Fitting a nanobody to a peptidoglycan binding-like protein

The target is a peptidoglycan binding-like domain-containing protein from the bacterial family Paracoccaceae, and the sequence used here may be just one domain of it. The site is a patch of helices and loops that mixes hydrophobic and acidic side chains. The binder is a nanobody of 113 residues.

Target sequence: MINRRNILISAPAALLCAHAATAQSAGVTVEEVRAVFEQRDRGTRMMAQRGLQGEGYYTGPIDGAWGPGTAEAYRKLIASPRYQRHASGWTWSREAQVIDTLLFLNSDAFL

Starting nanobody: DVQLVESGGGLVQPGGSLRLSCAASESIVSKYAMAWYRQGPGEQRELVAVIYLMDVEAYADSVKGRFTISRDNAKNMVYLLMSNLRPEDTAVYYCNRYGGGPWGQGTQVTVSS

Modelled complex:
């Protein structure tokens, strides 16, 4: 695990910013998705949940509330081959990648 | 087949502004995330901005704060308002569905002092 901030002198956890060492240390995390989810209006949050439901990842209420069911659904999305294929081509900032992850299933552009 | 027609490009001085337009031949603008891309001389096409459903926007770092993507679903149009233009913004600009093809002819933007 490496961090871009010249931290190689000490070998810990952050290259661009203090990177968390997670199962997806190079990729978007569920916690990052939650943060942007909670910044959206209720209609957008519900639309994101409908996308997760339509793919079969989410079975909870479409209420715009972040709970364990929504978190698990995004974990499944992020692990999926279709998402990973899309994510491998990113050249954007982390912020844009997180937004793209939040709304991945609502664009239907990456079949 | 969907056709995409980009317009509004031109020659502009650094610091200037342009508004690009994208007309789609079918009602796709309200149904899909839409994007602007650009391709500079000798470069690969790069993603510039995306507008998702519910009008959530994302931008390449090089244009954030200077460019604004928008759409008019009723007119089936996508726009890119470019402000504070720099010579490095010189490119052919294309619109499409996010992740889509085929490509239109694009519209040339040239920023030159």
């Amino acid at each position: 695990m490496i961090n871009r901030r010249n931290i190689l002198i000490s070998a810990p956890a952050a290259l661009l910013c203090a990177h968390a060492a997670t199962a997806q240390s190079a990729g978007v995390t569920v916690e990052e998705v939650r943060a942007v989810f909670e910044q959206r209006d209720r209609g957008t949050r519900m639309m994101a949940q409908r996308g997760l439901q339509g793919e079969g990842y989410y079975t909870g209420p479409i209420d715009g509330a972040w709970g364990p069911g929504t978190a698990e659904a995004y974990r499944k999305l992020i692990a999926s081959p279709r998402y990973q294929r899309h994510a491998s081509g990113w050249t954007w900032s982390r912020e844009a990648q997180v937004i793209d992850t939040l709304l991945f299933l609502n664009s239907d552009a990456f079949l | 087949d969907v056709q995409l027609v980009e317009s509004g490009g031109g020659l502009v001085q650094p610091g200037g502004s342009l508004r690009l337009s994208c007309a789609a031949s079918e009602s796709i603008v309200s149904k899909y995330a839409m994007a602007w891309y650009r391709q500079g001389p000798g470069e690969q096409r790069e993603l510039v901005a995306v507008i998702y459903l519910m009008d959530v926007e994302a931008y390449a770092d090089s244009v954030k704060g200077r460019f604004t993507i928008s759409r008019d679903n009723a007119k089936n149009m996508v726009y890119l308002l470019m402000s504070n233009l720099r010579p490095e913004d010189t490119a052919v600009y294309y619109c499409n569905r996010y992740g889509g093809g085929p490509w239109g002819q694009g519209t040339q933007v040239t920023v030159s002092s």

Residues are numbered sequentially along each chain, not by an antibody scheme. All structures and effects on binding here are computational predictions, not measurements.

In the starting model, the nanobody's CDR2 loop covers much of the site. Its L53 and M54 lie against target M47, while its Y52 touches target I99, D100 and L103 and hydrogen bonds to D100. Binder V50 and A58 join framework residue L47 around target W92. From CDR3, Y98 also hydrogen bonds to target D100, and from CDR1, A33 rests on target S107. Each trial makes one mutation in the best nanobody so far, called the reference, and is compared with it.

Trial 1 makes the mutation Y98->W in CDR3, and computed binding stays about the same. Tryptophan keeps the hydrogen bond to target D100 and adds contact with target H86 and W92. Elsewhere, a hydrogen bond to target S93 passes from binder D61 to the backbone of binder Y59. The larger ring brings no clear benefit, so tyrosine stays.

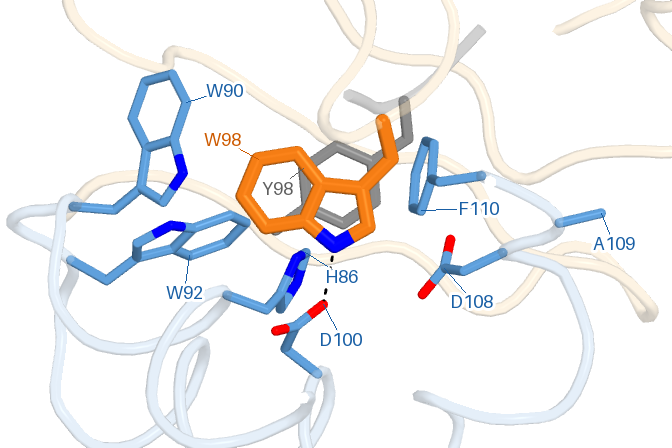
Y98->W with the old side chain in gray, the new one in orange, and target residues including H86, W92 and D100 in blue. Dashes in these pictures mark polar contacts in a single prediction; some don't hold up in repeat predictions, and the text doesn't count them.

Trial 2 tries Y32->G in CDR1, which leaves the modelled interaction essentially unchanged. The tyrosine has no consistent contact with the target, and glycine only grazes target N106. The ring seems to contribute little to the interface.

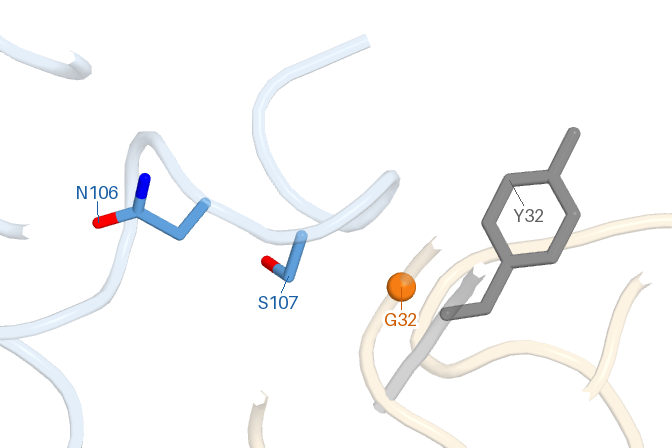
Y32->G beside target N106 and S107.

In trial 3, A58->L in CDR2 is computed to be neutral. Alanine touches target W92 and A96, and leucine extends that reach to I99 and D100. However, the nanobody shifts on the target and its Y52 loses contact with target I99, so gains and losses may cancel.

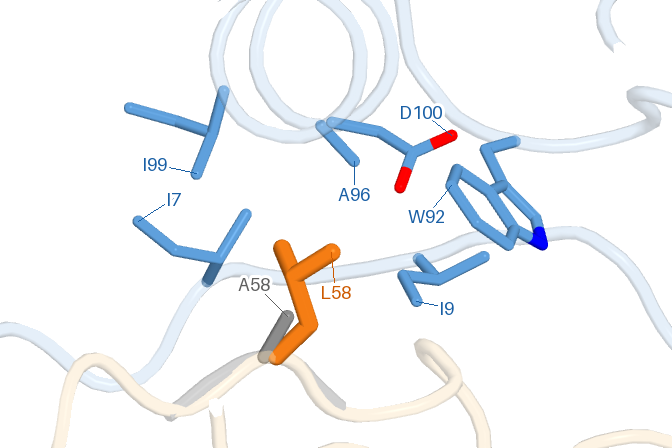
A58->L near target W92, A96, I99 and D100, with the old binder laid onto the new pose.

Trial 4 tests Y52->R in CDR2, and computed binding goes down sharply. The model no longer places the nanobody reliably, so there are no new contacts to read. Arginine might look like a natural partner for target D100, but the tyrosine also lies against hydrophobic I99 and L103 of the target, where a flexible, charged chain is probably a poor substitute.

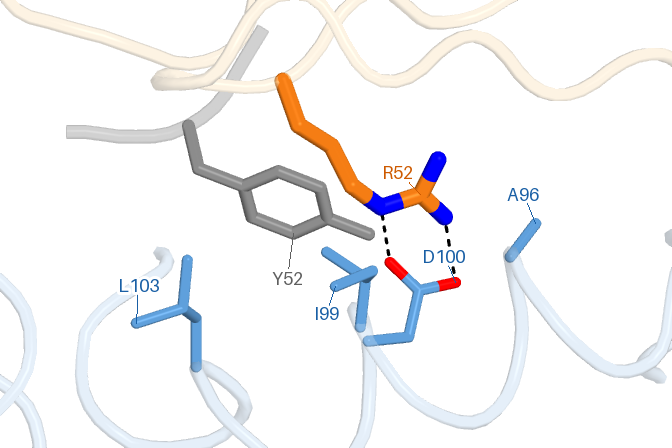
Y52->R with target A96, I99, D100 and L103.

Trial 5, Y98->F, is predicted to impair binding. Phenylalanine is tyrosine without the hydroxyl, and it loses both the hydrogen bond and the contact with target D100, settling against target H86 and W90 instead. This suggests that aromatic contact does not make up for the polar link.

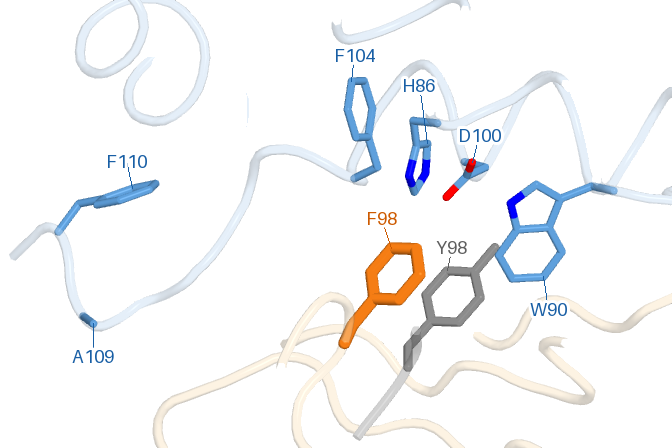
Y98->F among target H86, W90, D100 and F104.

With L53->W in CDR2, the design in trial 6 is predicted to bind worse. Both leucine and tryptophan lean on target M47, so the added bulk finds no new partner. The contacts alone do not explain the decline.

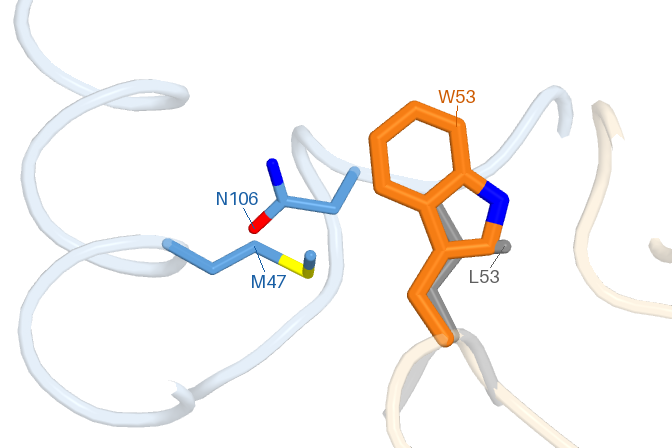
L53->W next to target M47 and N106.

Trial 7 introduces Y32->F, with no real change in predicted binding. Phenylalanine meets target D108, whereas tyrosine has no lasting partner. A nonpolar ring presumably gains little from touching an aspartate.

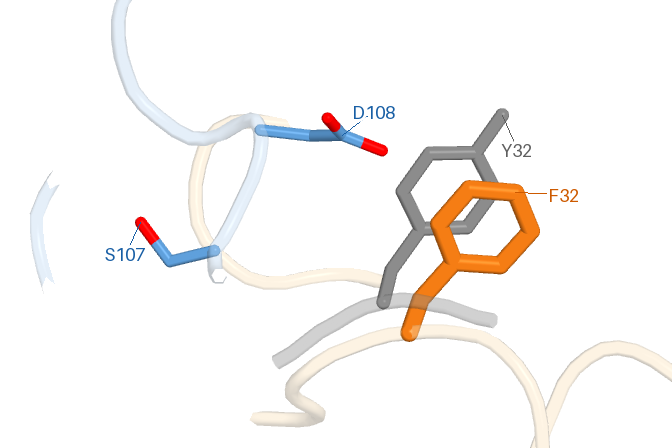
Y32->F beside target S107 and D108.

In trial 8 the mutation is L53->N, and the modelled interaction gets weaker. Asparagine still touches target M47 and even adds a hydrogen bond to the backbone of target N106. A plausible reading is that leucine suits the greasy methionine better, and that the new bond does not repay the cost of pulling an amide out of water.

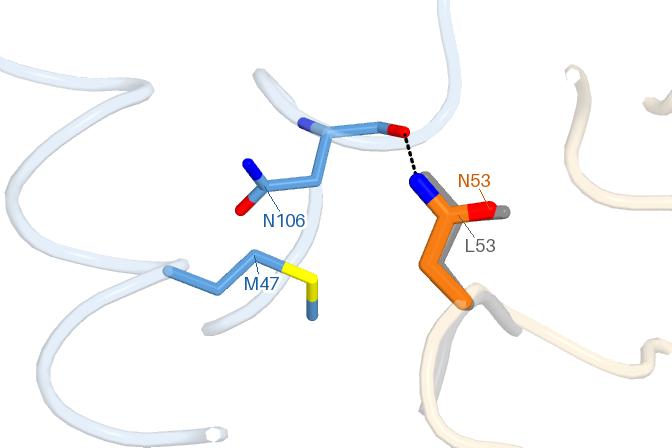
L53->N next to target M47 and N106.

Trial 9, A58->Y, is computed to be strongly unfavorable. No dependable arrangement of the complex emerges. Alanine sits against target W92 and A96, and a long, rigid ring may simply not fit there. The starting design is still the reference.

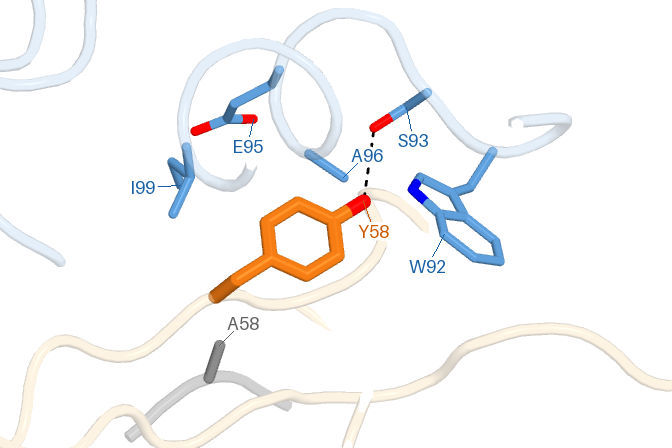
A58->Y with target W92, S93, E95, A96 and I99.

Trial 10 tries A58->I, and computed binding goes up. Isoleucine keeps alanine's contacts with target W92 and A96 and reaches I99 and D100 as well. Binder Y52 gives up its close packing with those last two residues but retains its hydrogen bond to D100.

Leucine reaches the same target residues in trial 3 without a gain, so the difference probably lies in shape. Isoleucine branches nearer the backbone and may fill the space without the shift in pose seen with leucine. A58->I is carried forward in the new reference.

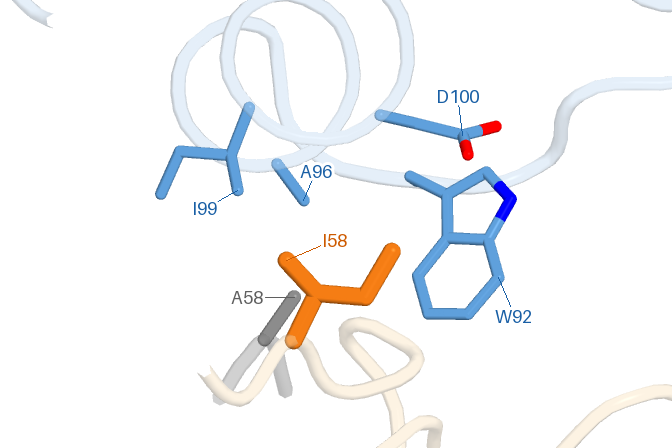
A58->I with target W92, A96, I99 and D100.

Trial 11 repeats Y98->W on this background, where it is predicted to impair binding. In the new reference, binder Y98 hydrogen bonds to both H86 and D100 of the target and touches S107. Tryptophan keeps the bond to D100 and picks up target W90, but loses the bond to H86 and the contact with S107. The same mutation is neutral in trial 1, perhaps because tyrosine has less to lose there.

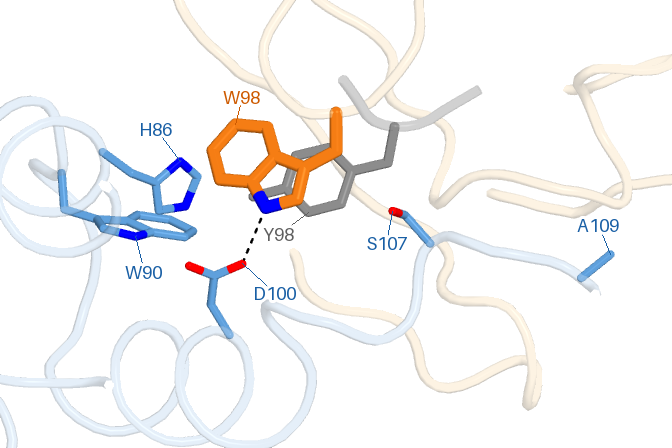
Y98->W among target H86, W90, D100 and S107.

Trial 12 makes Y98->R, and the modelled interaction gets much weaker. Arginine forms a salt bridge with target D100 and stays against S107, and its backbone hydrogen bonds to that of target D108. Yet the links to target H86 disappear, and binder V50 comes away from target W92. Pairing charges apparently cannot replace the fit of the aromatic ring.

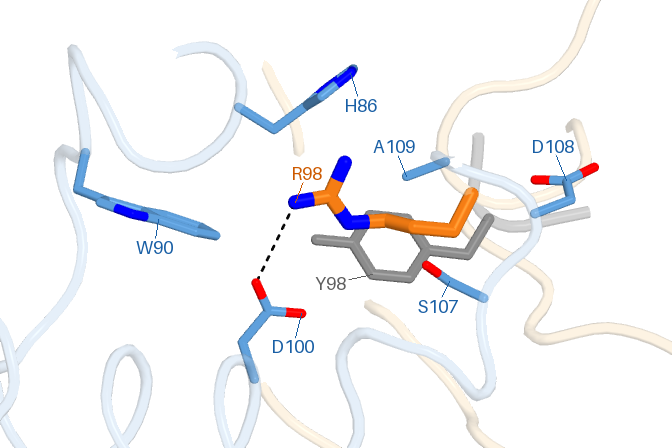
Y98->R among target H86, D100, S107 and D108.

With Y52->L, the design in trial 13 is predicted to bind far worse. The reference tyrosine hydrogen bonds to target D100 and rests on L103, while with leucine the nanobody's placement becomes uncertain. Leucine is hydrophobic but its side chain cannot hydrogen bond. Taken with the arginine result at this position, that suggests a need for tyrosine's combination of a flat ring and a polar tip.

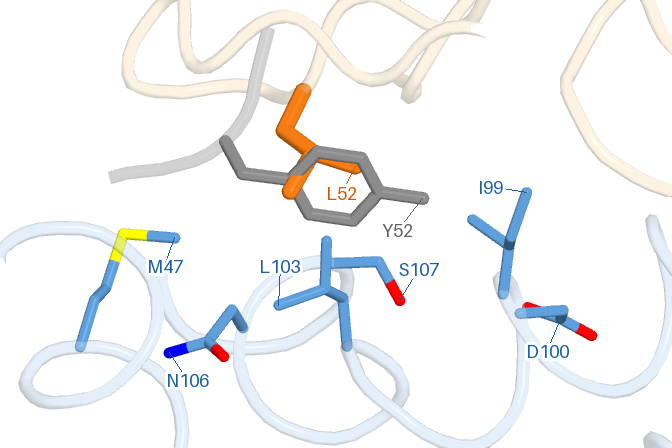
Y52->L with target residues including I99, D100 and L103.

In trial 14, Y98->V is computed to be highly unfavorable. The model gives no trustworthy picture of the complex. Valine is probably too short to span the gap to target H86 and D100, and its side chain cannot make tyrosine's hydrogen bonds to them.

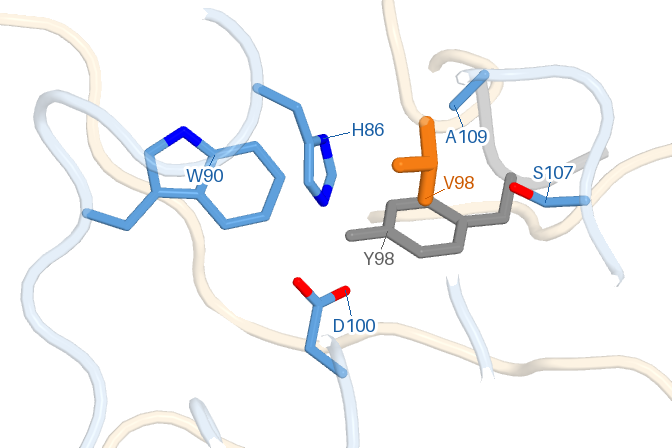
Y98->V among target H86, W90, D100 and S107.

Trial 15 tests L53->F, and computed binding goes down. Phenylalanine contacts target M47 just as leucine does, so the contacts offer no explanation. Since tryptophan also loses here, this spot may prefer an aliphatic shape to a ring.

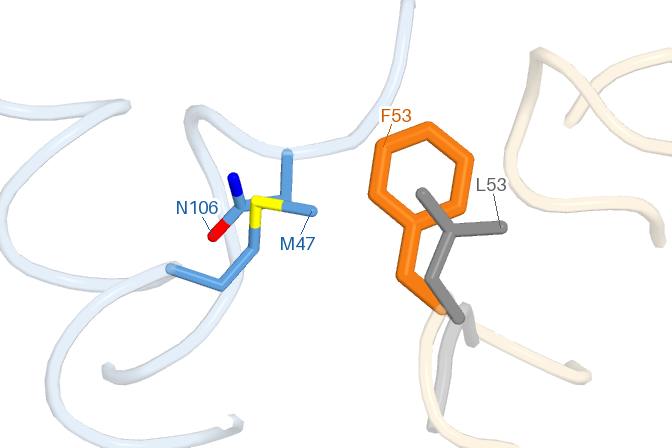
L53->F next to target M47 and N106.

Trial 16, V50->I in CDR2, is predicted to improve binding. Isoleucine is one carbon larger than valine and lies against the same residue, target W92. The changes appear around it: binder A60 now meets target W92, binder I58 reaches target W90, and binder Y52 again sits closely against target D100, although binder D61 loses its packing with target S93. The extra carbon may seat this whole face more snugly around the tryptophans. V50->I joins A58->I in the reference.

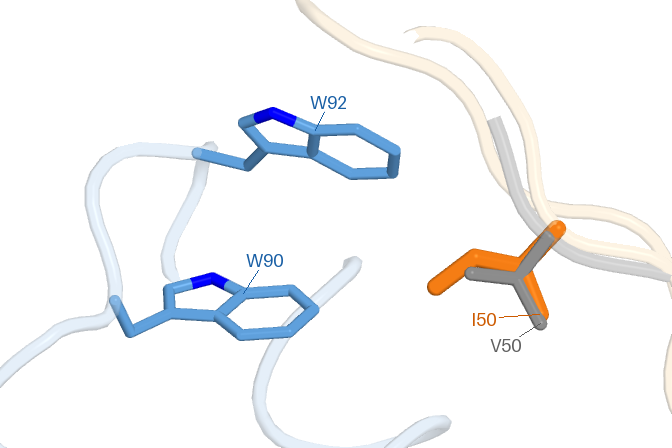
V50->I beside target W90 and W92.

Trial 17 introduces A33->G in CDR1, and the modelled interaction holds about level. Alanine rests on target S107, while glycine only brushes S107 and N106. The methyl group seems to matter little, and the mutation is not kept.

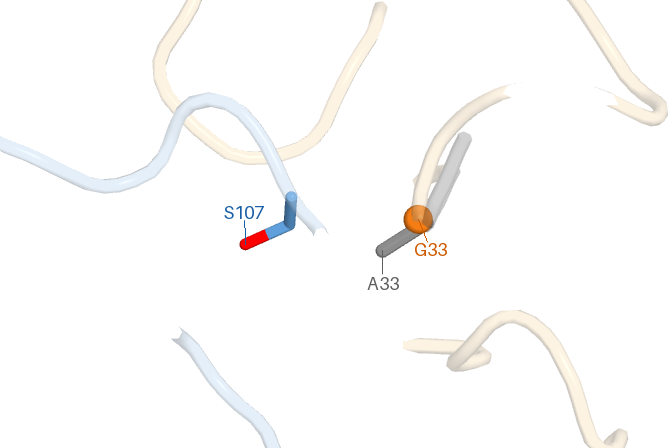
A33->G beside target S107.

In trial 18, K31->R in CDR1 is computed to be neutral. Neither side chain engages the target consistently. A hydrogen bond appears between the backbones of binder Y98 and target A109, but it brings no evident advantage and the reference stands.

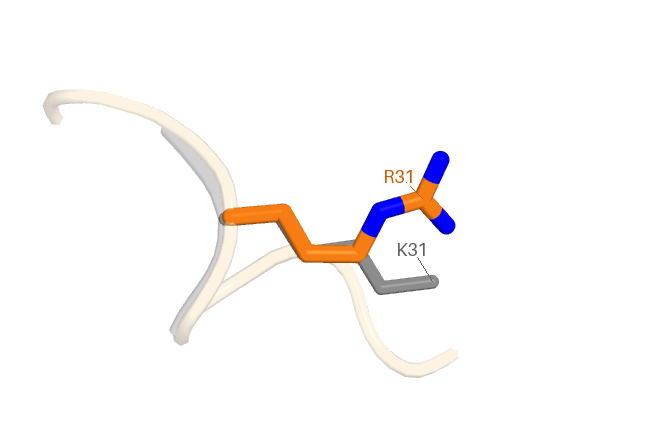
K31->R, with no target residue close enough to be drawn.

The best design overall is the one from trial 16, which carries A58->I and V50->I. It is predicted to bind far better than the starting nanobody, and its interface is modelled with confidence.

Final nanobody: DVQLVESGGGLVQPGGSLRLSCAASESIVSKYAMAWYRQGPGEQRELVAIIYLMDVEIYADSVKGRFTISRDNAKNMVYLLMSNLRPEDTAVYYCNRYGGGPWGQGTQVTVSS

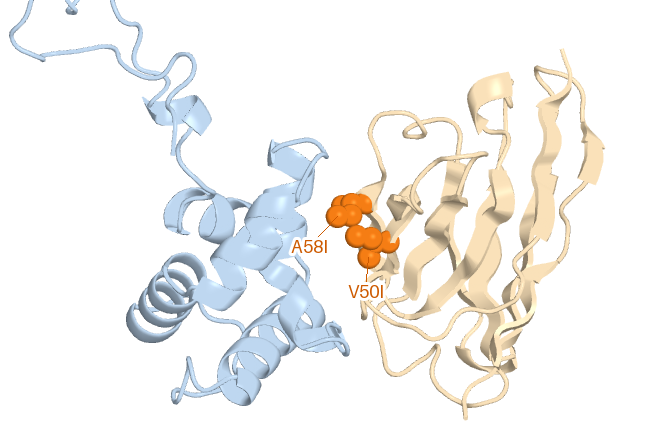
The whole final complex, with the target in pale blue, the binder in pale orange, and the side chains from V50->I and A58->I as orange spheres.

What the predictions favor on this target is, first, close aliphatic packing around its W92. Isoleucines at binder positions 50 and 58 provide it alongside framework L47 and A60, and I58 also covers target W90, A96 and I99. Shape appears to count as well as size, since at position 58 leucine gains nothing and tyrosine is strongly disfavored.

They also favor tyrosine at binder positions 52 and 98, each hydrogen bonding to target D100. No replacement tried does better. Arginine is one to avoid at both positions despite its complementary charge, as are leucine at 52 and valine or phenylalanine at 98. Tryptophan at 98 is neutral at best.

Against target M47, the predictions prefer leucine at binder position 53 to the aromatic rings or asparagine. Binder M54 and V56 also touch the target but are untested, and the mutations tried at CDR1 positions 31 to 33 make little difference. The favored binder keeps both tyrosines on the target's aspartate and a leucine on its methionine, and fills the space beside its tryptophans with compact, branched hydrophobic side chains.